Target, a DUF982 domain-containing protein from the Rhizobium/Agrobacterium group: MTSVTGATAISDHSAFWKKPISIDLDTGERMVLRSPQDALYALVSDWPVNGGVHQQRAIDFCRAWLAGRMPAETVRQAFILAALEAGLSINDDDDDGAGSPF

Starting binder, a nanobody: QVQLQESGGGLVQAGGSLRLSCAASGSISPFAPRGWYRQAPGKEREFVATIRSRRGIKYADSVKGRFTISRDNAKNTVYLQMNSLKPEDTAVYYCAVEGISPADPGQFKDYWGQGTQVTVSS

The site combines helical target residues, including Q37, D38, Y41 and L66, with strand residues such as L25, E29 and M31 and the loop from S45 to P48. Numbering runs sequentially along each chain, without an antibody scheme. None of these binders was made or assayed; all structures and binding effects are predictions. Each variant is built on and compared with the best design so far, initially the starting binder.

Should F31L with E98D and G99N be considered a gain-of-binding variant?

Result: No, it is predicted to lose binding. In the starting binder, F31 in CDR1 rests against target M31, V32 and D38, while in CDR3, E98 makes a backbone hydrogen bond with target Y41 and G99 grazes it. The variant cannot be placed reliably, so its contacts offer no explanation, and it is dropped.

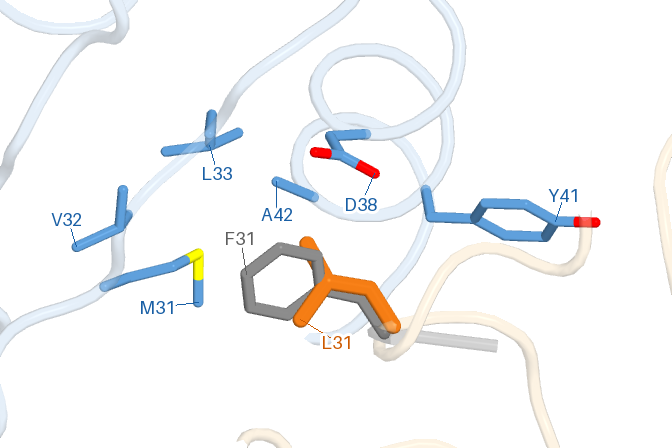
Binder F31L near target M31, V32 and D38, with the old side chain gray, the new one orange and target residues blue. Only one of the repeated predictions is pictured each time, with dashes for its possible hydrogen bonds; the text goes by what most predictions agree on, which may be fewer bonds.

Are F31I and S53G tolerated without loss of affinity?

Result: No, predicted affinity falls sharply. Isoleucine replaces the ring lying against target M31, and glycine removes the hydroxyl of CDR2 residue S53, which hydrogen-bonds to target D46. Either loss could matter, but there is no dependable model of the new complex.

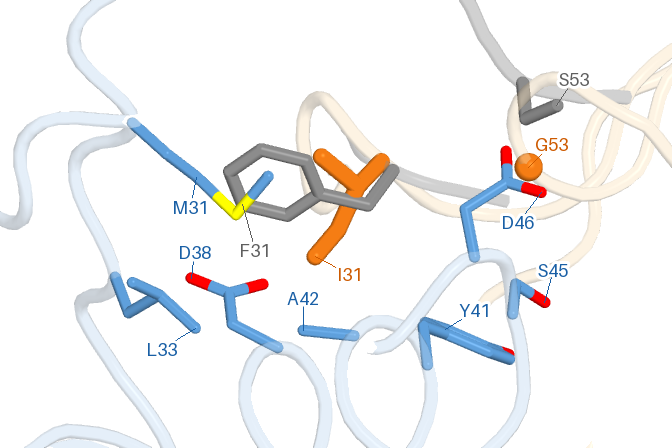
Binder F31I and S53G with target M31, D38, S45 and D46.

What is the impact of R52H and P105M on binding strength?

Result: Predicted binding strength decreases greatly. Binder R52 in CDR2 only brushes target S45, and P105 in CDR3 sits against target A67. Replacing proline may loosen the loop, though the variant's placement is too uncertain to support that idea.

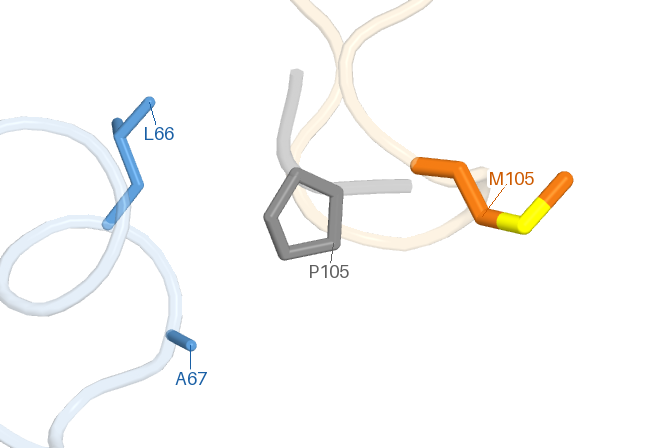
Binder P105M beside target L66 and A67, with the variant laid onto the earlier pose.

Do F31V and F108Y make a gain-of-binding variant?

Result: No, a large loss is predicted. Valine offers less surface than binder F31 for covering target M31 and V32, while tyrosine adds a hydroxyl to the CDR3 ring that meets target Y41. No reliable arrangement emerges, and neither substitution can be blamed alone.

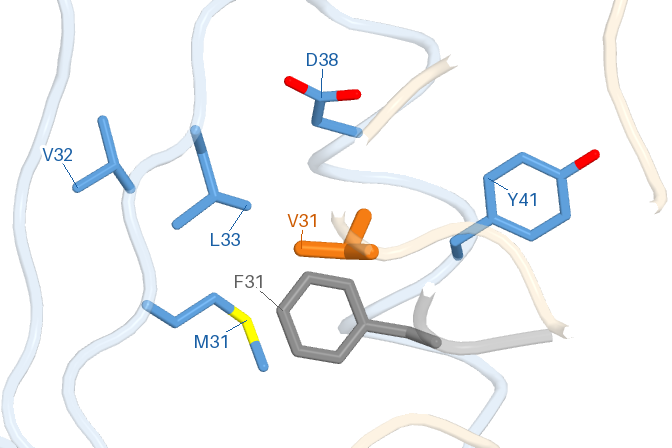
Binder F31V among target M31, V32, L33 and D38.

Can the binder take F31N and G99F without losing affinity?

Result: No, computed affinity drops steeply. Asparagine brings a polar amide to a largely nonpolar contact with target M31 and V32, and phenylalanine adds bulk where glycine skims target Y41. Poor chemical matching and crowding are plausible causes, but the new contacts remain unknown.

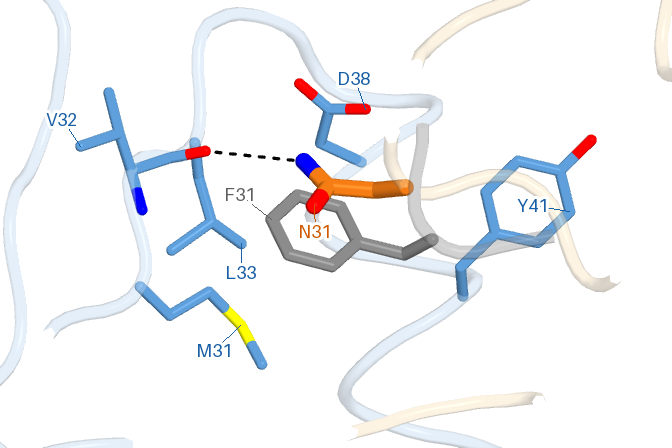
Binder F31N with target M31, V32, D38 and Y41.

How do S29N, A32K and R55G affect binding strength?

Result: Binding is predicted to weaken greatly. In CDR1, S29 hydrogen-bonds to target D38, and both S29 and A32 lie against target Y41; R55 in CDR2 has only a glancing contact with target D46. Larger side chains may fit poorly around Y41, although no trustworthy structure confirms this.

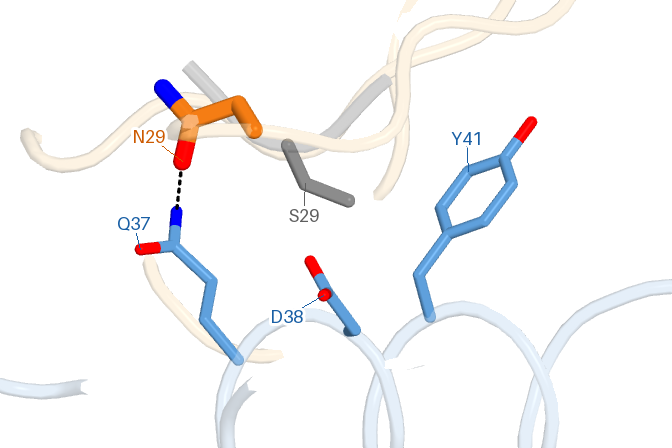
Binder S29N beside target Q37, D38 and Y41.

Should R54H with F108I count as a gain of binding?

Result: No, it loses predicted binding. Binder R54 in CDR2 touches target L25 and forms a salt bridge with E29, which a shorter, mostly neutral histidine is unlikely to preserve. Isoleucine also removes the ring next to target Y41. The variant's position is unresolved, and the starting binder remains the best design so far.

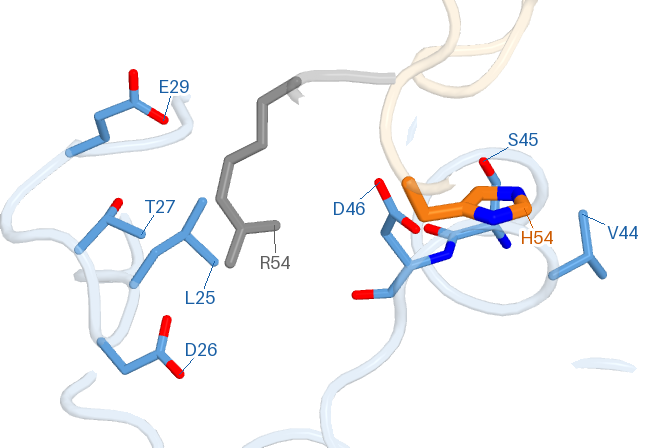
Binder R54H near target L25, E29 and D46, with the variant superimposed on the earlier pose.

Are R52K, R54F and I100L tolerated without loss of affinity?

Result: Yes, and predicted affinity even improves greatly. Binder F54 gives up arginine's salt bridge to target E29 but nestles among L25, M31, A42, D46, W47, P48 and L88, with a backbone hydrogen bond to D46. This mostly hydrophobic pocket appears well suited to a nonpolar ring.

Binder K52 now rests on target D46. In CDR3, L100 keeps isoleucine's contacts with target Q37, Y41 and L66, adding L40 and a backbone hydrogen bond to Y41. Binder S53 gains backbone-mediated bonds to target Y41, S45 and D46, while CDR1 loses some packing. The credit cannot be divided, and all three substitutions carry forward.

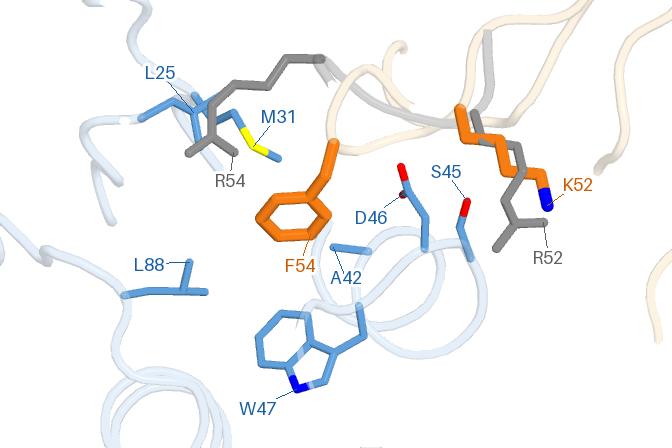
Binder R54F and R52K with target L25, M31, D46, W47 and L88, the earlier binder laid onto the variant's pose.

What do F31L and G56S do to binding strength?

Result: Predicted binding strength increases. Binder L31 lets go of target V32 but retains M31, L33 and D38. In CDR2, S56 keeps glycine's backbone hydrogen bond to target D46 and adds packing and another hydrogen bond there, which may explain the gain. Both are kept. F31L also appears in an earlier losing variant, so its companions or background evidently matter.

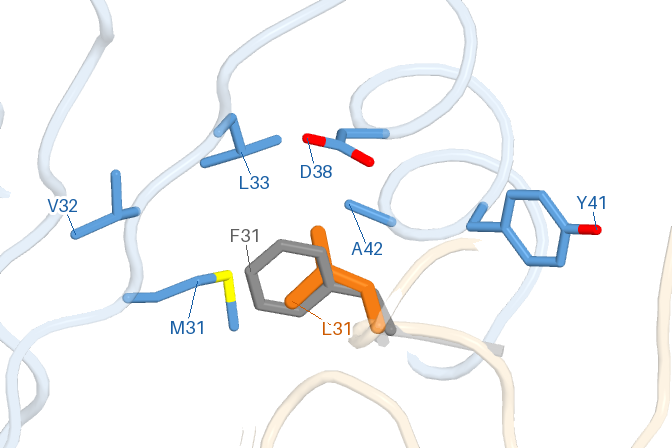
Binder F31L alongside target M31, V32, L33 and D38.

Is R55G with F108L a gain-of-binding variant?

Result: No, predicted binding is about neutral. Binder R55 by now forms a salt bridge with target E29; glycine loses it, but framework R71 takes over. Binder L108 gives up phenylalanine's hold on target L40, Y41 and V44. Elsewhere, binder P105 gains contact with target L66, and binder S27 loses a backbone bond to target Q37. These changes may cancel, and the pair is not adopted.

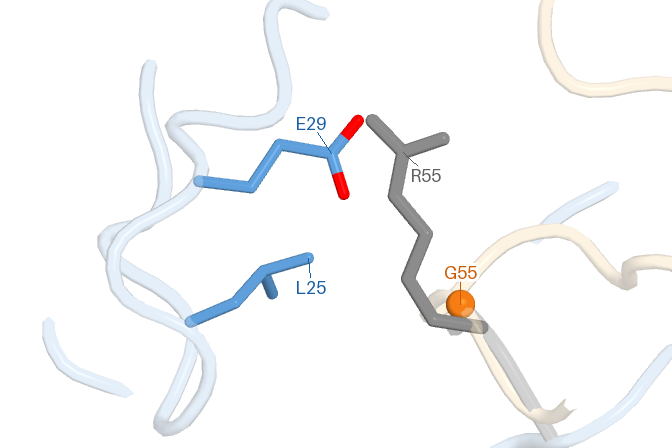
Binder R55G near target L25 and E29.

Does affinity withstand R55G together with A103E?

Result: Yes, and it is even predicted to improve. Binder R71 again replaces R55 as the partner of target E29. Position 103 in CDR3 has no lasting target contact as either alanine or glutamate, so the contacts do not clearly explain the gain. The contrast with the previous variant could reflect retaining F108, adding E103, or both. R55G and A103E join the best design so far.

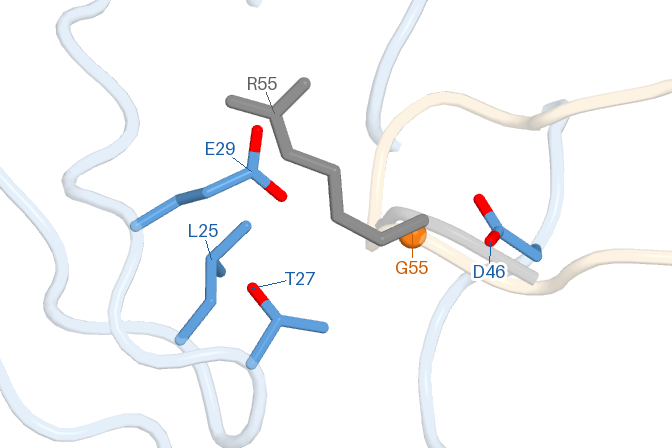
Binder R55G with target L25, T27, E29 and D46.

What is the impact of S53D and F54Y on binding strength?

Result: Modelled binding strength decreases greatly, and the binder shifts. Its D53 loses serine's hydrogen bonds to target S45 and D46, while Y54 leaves much of the pocket and meets only target L25, E29 and M31. Binder K52 and S56 also lose interactions with D46. Repulsion between the aspartates and the cost of burying a hydroxyl are both plausible causes.

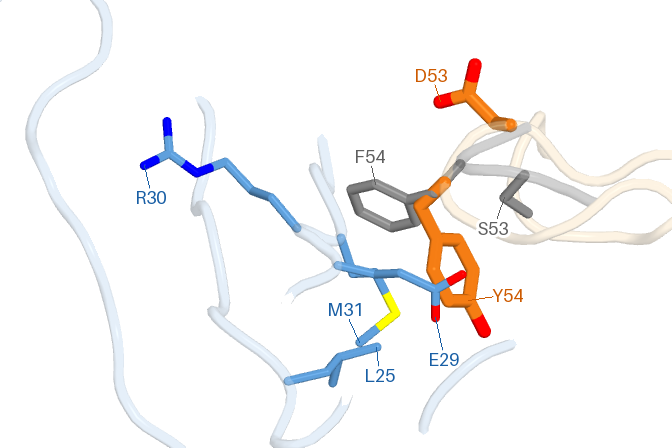
Binder F54Y and S53D with target L25, E29, R30 and M31, the earlier binder laid onto the variant's pose.

Should S29L with F54L be considered a gain-of-binding variant?

Result: No, it is expected to lose binding. Binder L29 still meets target Y41 but lacks serine's hydrogen bond to D38. Binder L54 stays in the pocket without reaching target L25 or L88, and S53 loses a hydrogen bond to target S45. A less completely filled pocket and fewer polar links may both contribute.

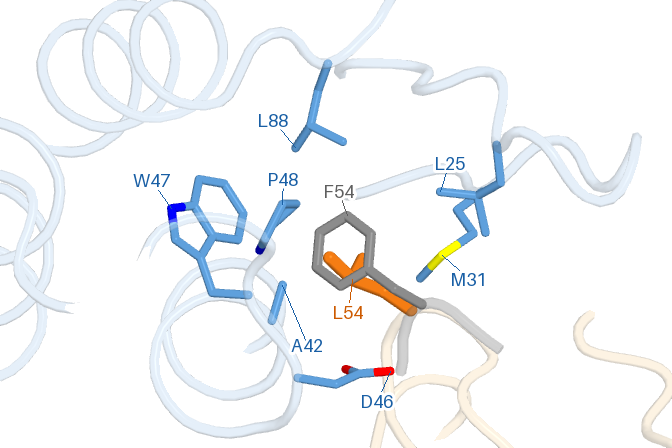
Binder F54L among target L25, M31, W47, P48 and L88.

Are F54S and E98G tolerated without loss of affinity?

Result: No, a large loss of affinity is predicted. Binder E98 makes only marginal contact with target Y41 at this stage, whereas F54 fills the pocket. That makes the small, polar serine the likelier cause, although the variant yields no reliable complex in which to check.

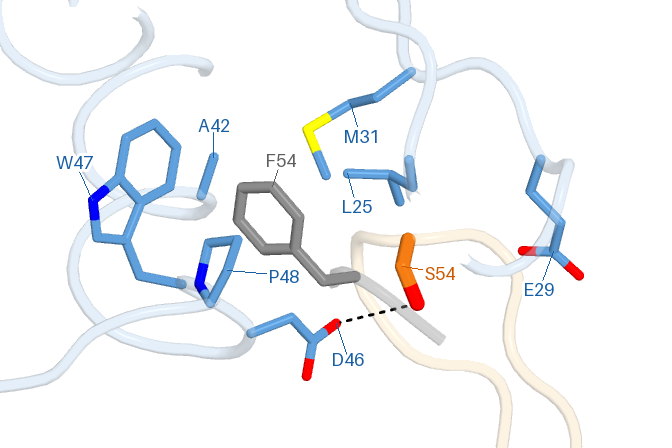
Binder F54S with target L25, M31, A42 and W47.

How does binding strength respond to S29K and L100W?

Result: It is predicted to fall sharply. Binder K29 merely brushes target D38, losing serine's hydrogen bond there and its packing against Y41. Binder W100 reaches target Q37, L40 and L66 but loses leucine's packing and backbone bond with Y41. Both larger residues thus disengage from the same tyrosine, which may account for the decline.

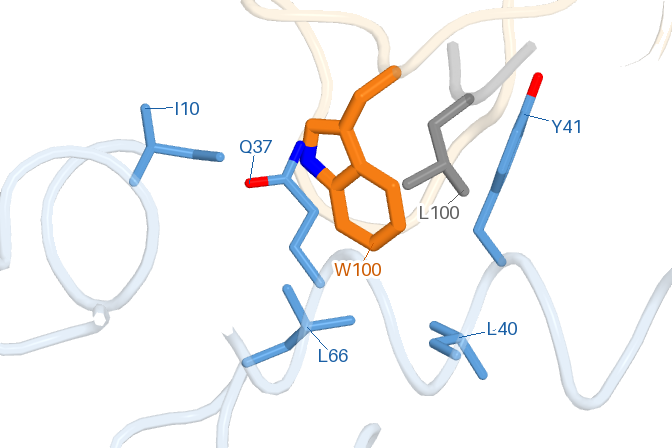
Binder L100W near target Q37, L40, Y41 and L66.

Do L31F and F54R amount to a gain of binding?

Result: No, restoring these starting residues lowers predicted binding. Binder F31 trades target L33 for V32. Binder R54 reaches target L25, D46, W47 and P48 and hydrogen-bonds to D46, but lacks phenylalanine's contacts with M31, A42 and L88. A charged side chain seems a poorer match for this pocket, though its effect is not isolated.

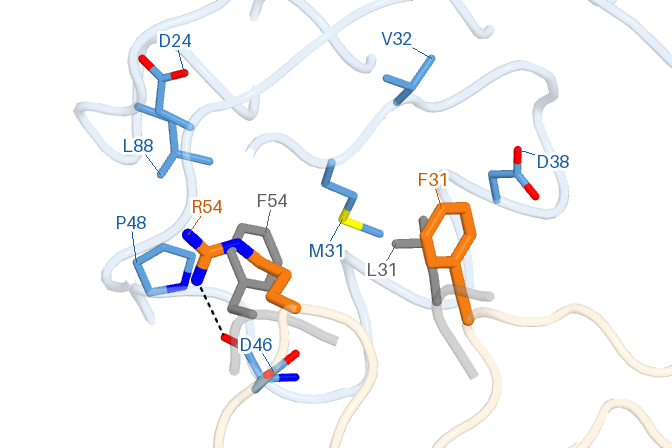
Binder F54R and L31F with target M31, V32, D38, D46 and P48.

Can I28F and K52Y be introduced without loss of affinity?

Result: Yes, predicted affinity is essentially unchanged. In CDR1, F28 loses isoleucine's contact with target Y41. Binder Y52 rests on target D46 as lysine does, and L100 picks up target L66. These positions appear to allow some variation, but the pair is not carried forward.

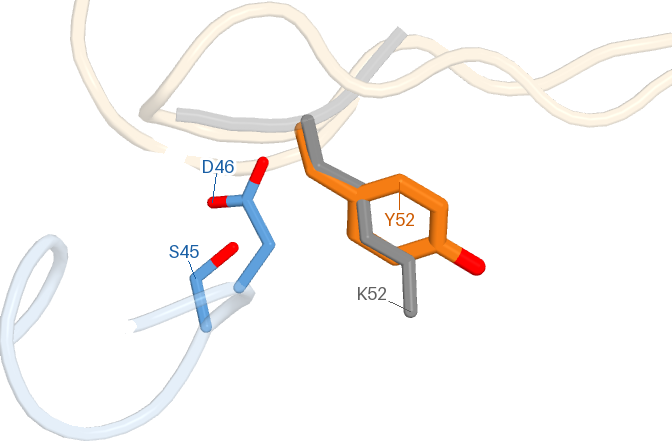
Binder K52Y beside target S45 and D46.

What effect do G55T and S56R have on binding strength?

Result: Computed binding strength decreases. Binder R56 still touches target D46 but loses serine's hydrogen bonds to it. Binder T55 only grazes target L25, E29 and D46, and the salt bridge from binder R71 to E29 disappears. The lost polar interactions probably outweigh these light contacts, and the variant is set aside.

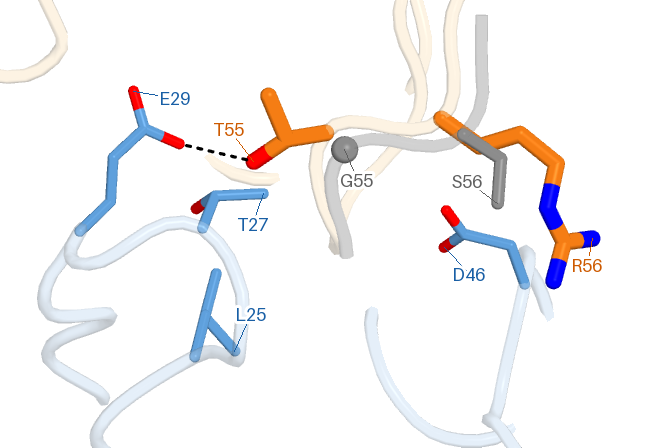
Binder S56R and G55T with target L25, T27, E29 and D46.

The best design overall carries F31L, R52K, R54F, R55G, G56S, I100L and A103E. It is predicted to bind far better than the starting binder, and its interface is modelled with confidence.

Final binder: QVQLQESGGGLVQAGGSLRLSCAASGSISPLAPRGWYRQAPGKEREFVATIKSFGSIKYADSVKGRFTISRDNAKNTVYLQMNSLKPEDTAVYYCAVEGLSPEDPGQFKDYWGQGTQVTVSS

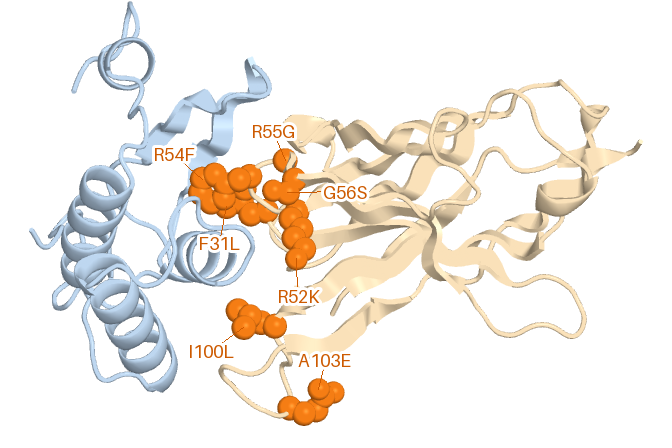
The whole final complex, with the target pale blue, the binder pale orange and side chains that differ from the start as orange spheres.

For this target, the predictions favor a binder that fills the hydrophobic pocket and hydrogen-bonds to the adjoining loop, although every preference is inferred from combined substitutions. Phenylalanine at binder position 54 makes the fullest contact with the pocket around target L25, M31, A42, W47, P48 and L88. Nearby, serines at binder positions 53 and 56 bond to the target's S45 and D46 segment, while glycine at 55 accompanies a salt bridge from binder R71 to target E29.

Around target Y41, the predictions favor a small hydrogen-bonding serine at binder position 29, leucine at 100 and, less clearly, phenylalanine at 108, with leucine at 31 covering target M31 and L33. Binder positions 28 and 52 look more forgiving. The predictions argue against smaller, more polar or charged residues at 54, an acid at 53 next to target D46, and bulky replacements at 29, 56 or 100 that sacrifice hydrogen bonds.